Side-chain changes in a minibinder against Vps25

The target is insect vacuolar protein-sorting-associated protein 25 (Vps25): MDDFDWPWEYNFPPFFTIQLHGKTKELQLSVWTNLVLKYFRHHRESQYTIGDEIVLFSNQQIQRKLSNDGILLILEELEKSGNAAPVDKKRLQWEIYWHPLDEWGNIIYQWASDNGMTNTVCTLYEISQGESSANEEFFGLDQSVLVKALKTLQAKQKCELMSFDDNEGVKFF

The starting binder has 64 residues: QEEEEEEEEREELEELADELYFELLELARRAKKAKDEEEKKELKKKIFILIEAWDEVIERLESQ

Two binder helices face a site comprising a hydrophobic patch (target W8, F12, P13 and P14), a more polar stretch from target T17 to Q28, and target R64. All structures and binding effects described here are model predictions, not experimental findings. Each design modifies the working design, meaning the best one so far.

The first design combines D18Y and L25I in helix 1, where D18 hydrogen-bonds to target T24 and L25 rests on target W8 and F12. Versus the starting binder, it is predicted to bind worse and is set aside. I25 keeps the same partners, while Y18 lies against target K23 and T24 without the hydrogen bond. Either that loss or isoleucine's different shape could be responsible.

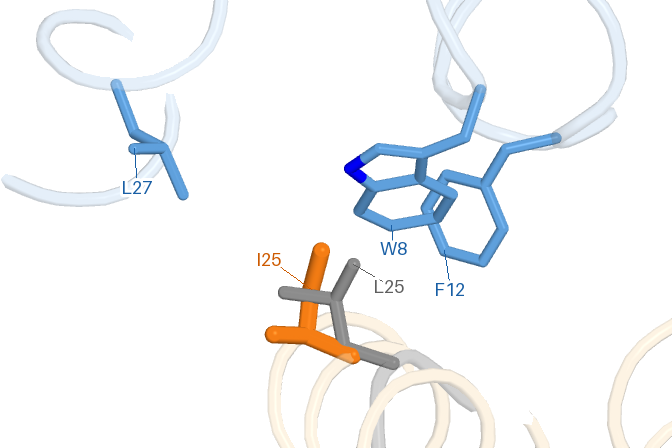
L25I near target W8, F12 and L27, with the old side chain gray, the new one orange and target residues blue. Only one of the repeated predictions is pictured each time, with dashes for its possible hydrogen bonds; the text goes by what most predictions agree on, which may be fewer bonds.

L24Q replaces a leucine that contacts target F12. With it in place, predicted binding is far weaker, so leucine stays. No reliable bound arrangement emerges; a polar amide may be poorly tolerated beside the hydrophobic patch.

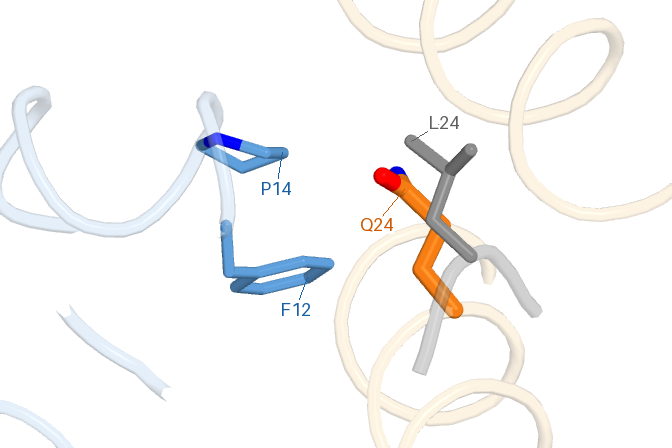
L24Q with target F12 and P14.

A28F enlarges a helix 1 alanine that only grazes target W8. This change is predicted to strengthen the interaction and enters the working design. The new ring reaches target W8, F12 and P13, probably burying nonpolar surface that a methyl group leaves uncovered.

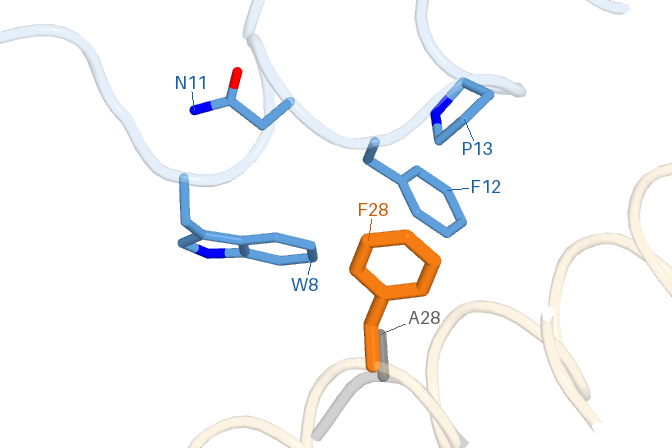
A28F with target W8, N11, F12 and P13.

F28L replaces that ring, while I51K replaces a helix 2 isoleucine lying on target P13 and P14. The variant is modelled as a far weaker binder than the working design and is dropped. It has no dependable placement on the target, plausibly because lysine brings charge against the prolines while leucine covers less of the patch.

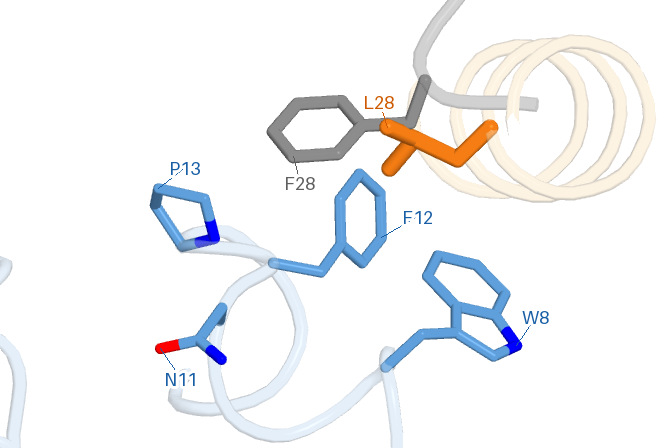
F28L with target W8, N11, F12 and P13.

Y21T alters a tyrosine spanning target F12, P14, T24 and Q28, and I51Y alters the isoleucine on the target prolines. Versus the working design, the pair is predicted to bind far worse and is rejected. The complex is too uncertain to inspect, but threonine is probably too short to replace the ring, and tyrosine may crowd the prolines.

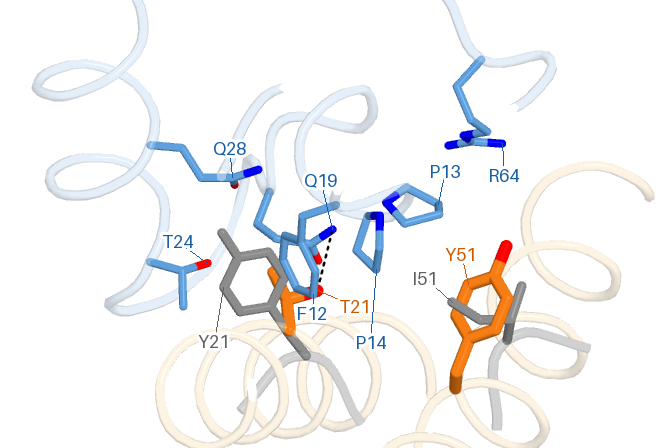
Y21T and I51Y with target F12, P13, P14, T24 and Q28.

F28K and I51L again alter the ring on target W8, F12 and P13 and the isoleucine on target P13 and P14. With both in place, computed binding is weaker, and neither is kept. L51 still meets both prolines, but K28 contacts only target F12, suggesting that lost aromatic coverage contributes.

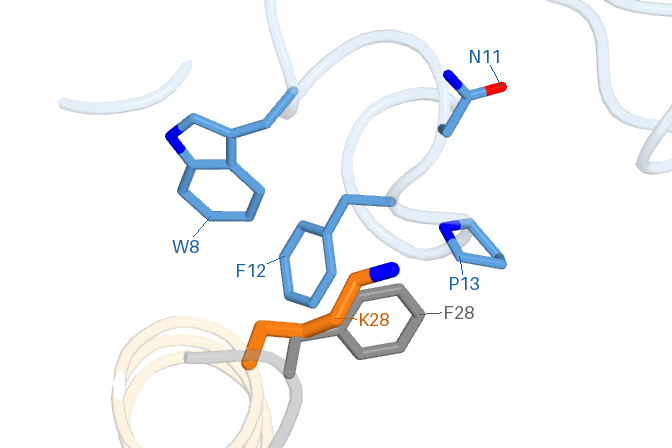
F28K with target W8, N11, F12 and P13.

The next design combines D18N, Y21W, F28I and K32R. Beforehand, D18 bonds to target T24, both rings cover the patch, and K32 skims target W8. The set is predicted to weaken the interaction and is discarded. N18 bonds to the target K23 backbone, W21 adds target F15 and Q19, and R32 settles on target W8, but I28 retains only target F12. The added contacts may fail to offset the loss of binder F28.

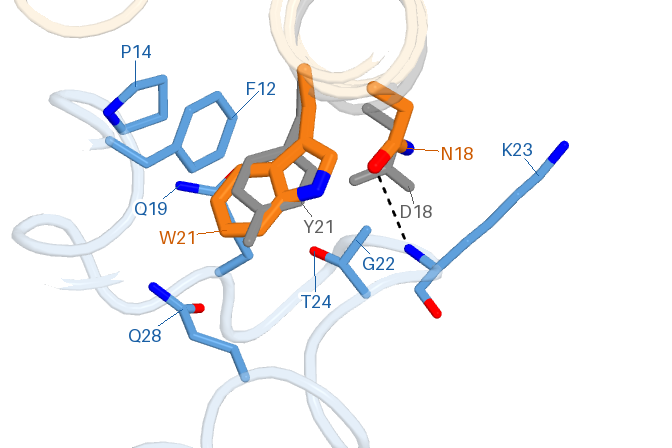
Y21W and D18N with target F12, P14, Q19, K23, T24 and Q28.

R10I and K32R replace residues that lightly brush target L20 and W8, respectively. This variant is a stronger predicted binder and becomes the working design. I10 makes no lasting contact, whereas R32 lies against target W8, where its flat guanidinium group could favor a cation–π interaction. Binder D18 also trades its bond to target T24 for bonds to target Q19 and the K23 backbone. Neither change can be credited alone.

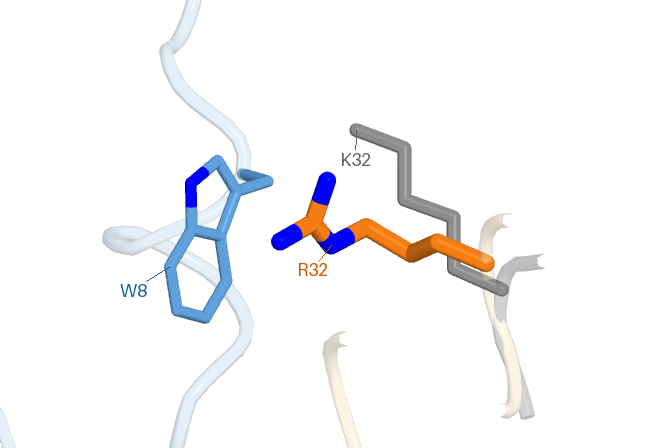
K32R with target W8.

D18Y, F28H, D55E and I58Q are made together. D18 holds the bonds just described, F28 covers the patch, D55 forms a salt bridge with target R64, and I58 touches target T17. Versus the working design, the combination is expected to bind far worse and is not retained. The salt bridge survives and Q58 gains a bond to target Q19, but Y18 loses the aspartate's bonds and the more polar H28 misses target P13. Those losses may dominate.

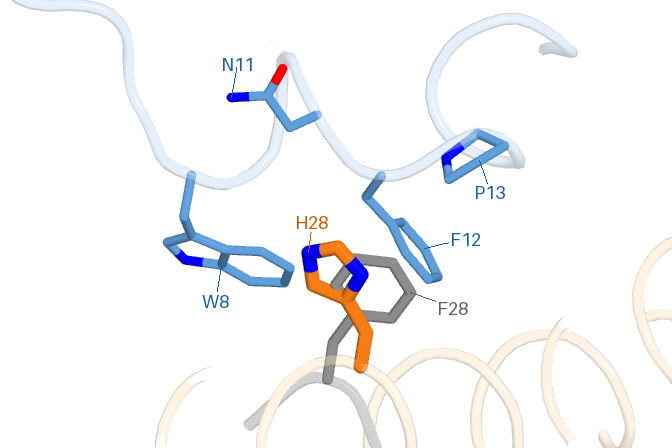
F28H with target W8, N11, F12 and P13.

D18E, Y21N, R32W and I58H alter residues whose target partners include Q19, F12, W8 and T17, respectively. With these in place, predicted binding is far weaker, and the working design stands. No convincing complex results. Removal of the binder Y21 ring is a plausible cause, as in the design containing Y21T, though neither isolates it.

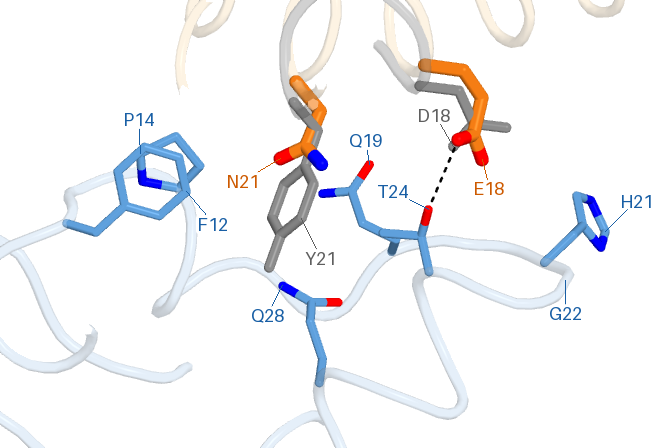
Y21N and D18E with target F12, P14, Q19, H21, T24 and Q28.

K35G removes a binder loop side chain that has no persistent target contact. The change leaves the predicted interaction about the same and is not adopted. Glycine makes no lasting contact either, consistent with a position outside the interface.

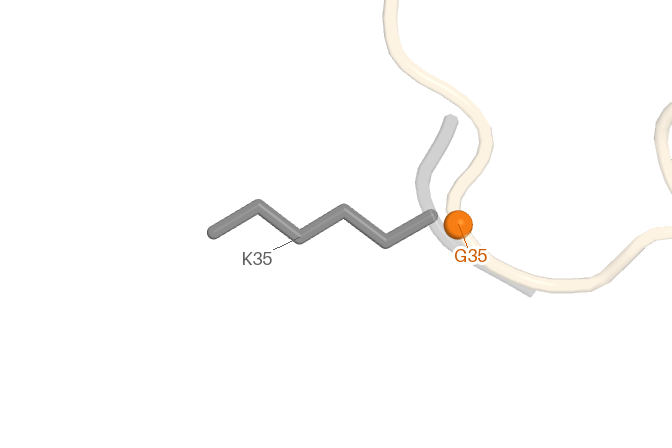
K35G, with no target residue near enough to draw.

E9L, D18A, L24G and R29D all fall in helix 1. E9 and R29 lack stable target partners, D18 bonds to target Q19 and K23, and L24 touches target F12. The variant is modelled as a stronger binder, and all four changes carry forward. A18 rests on target T24 and bonds through its backbone to target Q19 and T24. D29 meets target W8, G24 only grazes target F12, and L9 remains unengaged. Binder E15 gains target H21, while binder F28 loses target P13. Smaller side chains may let the helix reseat, and leucine at binder position 24 appears dispensable here.

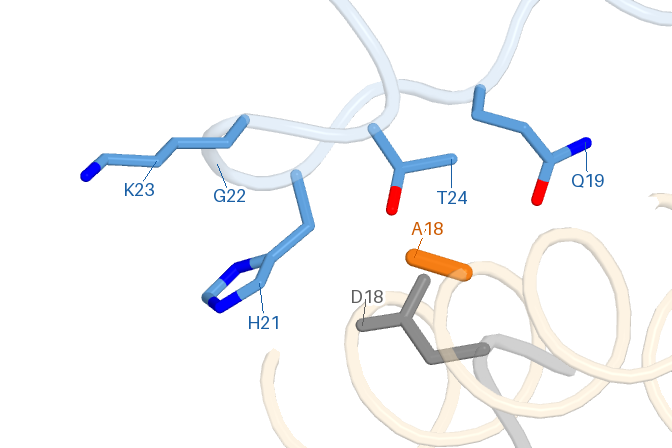
D18A with target Q19, H21, G22, K23 and T24.

E15K reverses the charge beside target H21, and I51V shortens the side chain on target P13 and P14. Versus the working design, the pair is predicted to bind worse and is dropped. V51 keeps both prolines, but K15 disengages and binder A18 loses its backbone bonds, suggesting a looser fit along the polar stretch.

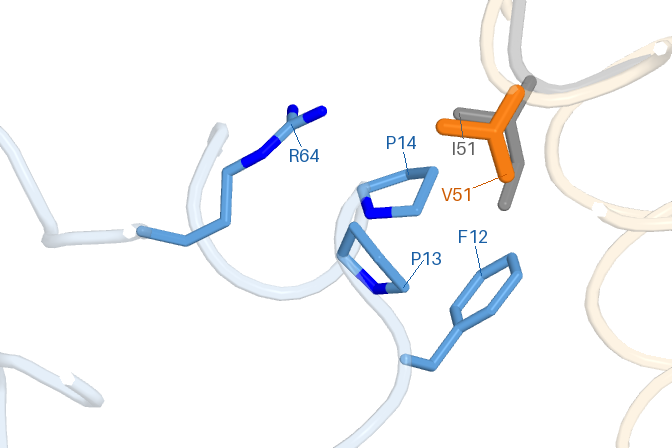
I51V, made alongside E15K, with target F12, P13, P14 and R64.

I51V is then paired with A17K, at an alanine in glancing contact with target Q19. With both in place, computed binding is far weaker than for the working design, which is retained. K17 only skims target Q19 and L20, V51 loses target P14, and the binder A18 bonds again disappear. Lysine may hold the helix away, although valine, common to both designs, could share responsibility.

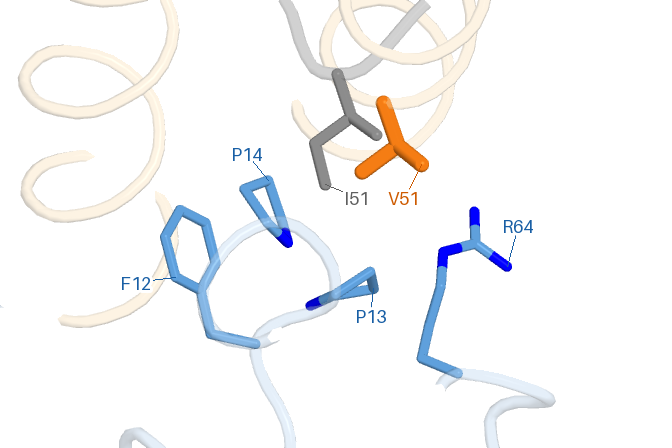
I51V, made alongside A17K, with target F12, P13, P14 and R64.

E14N and F22D replace residues resting on target L20 and L27, respectively. Together they are predicted to strengthen the interaction, and both are kept. N14 has only marginal contact with target L20 and H21. D22 hydrogen-bonds to target T24, while binder A18 gives up its bond there and gains contact with target H21. A carboxylate plausibly suits the threonine hydroxyl, though its effect is not isolated.

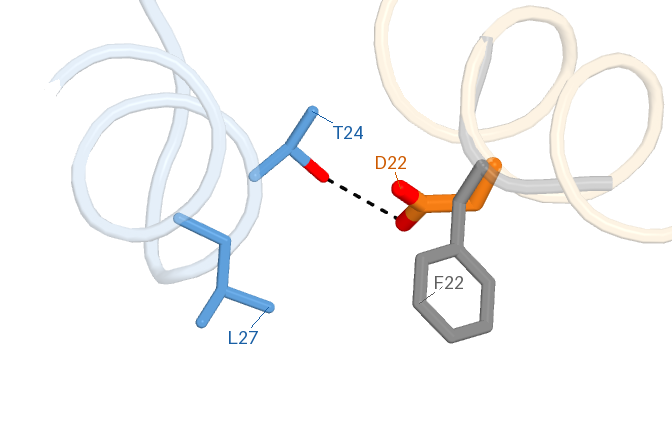
F22D with target T24 and L27.

W54F changes a helix 2 tryptophan that contacts target P14, T17 and Q19 and hydrogen-bonds to that glutamine. The variant is essentially no different from the working design in predicted binding, so tryptophan stays. F54 keeps the same partners without the bond, suggesting that ring packing matters more here.

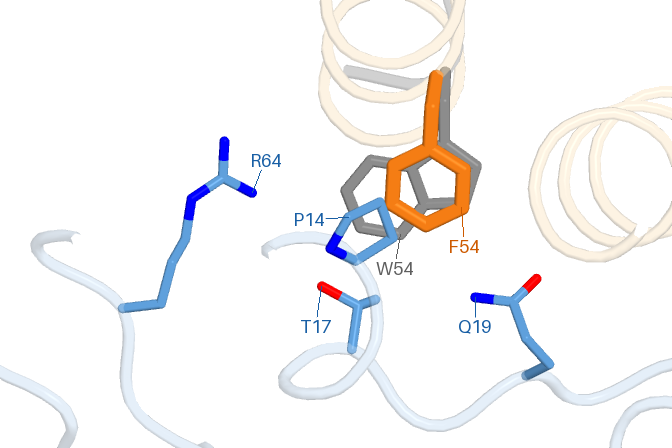
W54F with target P14, T17, Q19 and R64.

The best design overall carries E9L, R10I, E14N, D18A, F22D, L24G, A28F, R29D and K32R. Its interface is modelled with confidence, and it is predicted to bind far better than the starting binder.

Its sequence is: QEEEEEEELIEELNELAAELYDEGLELFDRARKAKDEEEKKELKKKIFILIEAWDEVIERLESQ

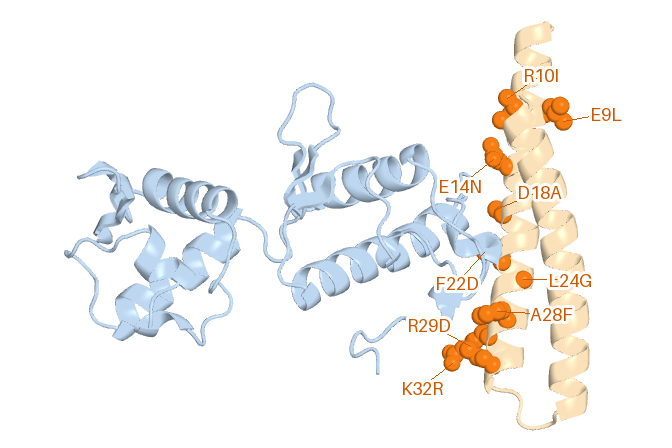
The final complex, with the target pale blue, the binder pale orange and side chains that differ from the start as orange spheres.

The predictions favor a binder that covers the target's W8, F12, P13 and P14 with aromatic rings at binder positions 21 and 28, leucine at 25 and isoleucine at 51. Phenylalanine at 28 has the clearest support, being the only gain traced to a single change. Around this core, the favored binder places R32 and D29 on target W8, tryptophan or phenylalanine at 54 near target P14, I58 on target T17, and an acid at 55 opposite target R64. Along the polar stretch, it has small residues at 17 and 18, E15 beside target H21, and D22 bonded to target T24. The predictions argue against glutamine at binder position 24 and, on the less direct evidence of combined changes, against short polar residues at 21, replacing F28 or I51, tyrosine at 18, and lysine at 15 or 17.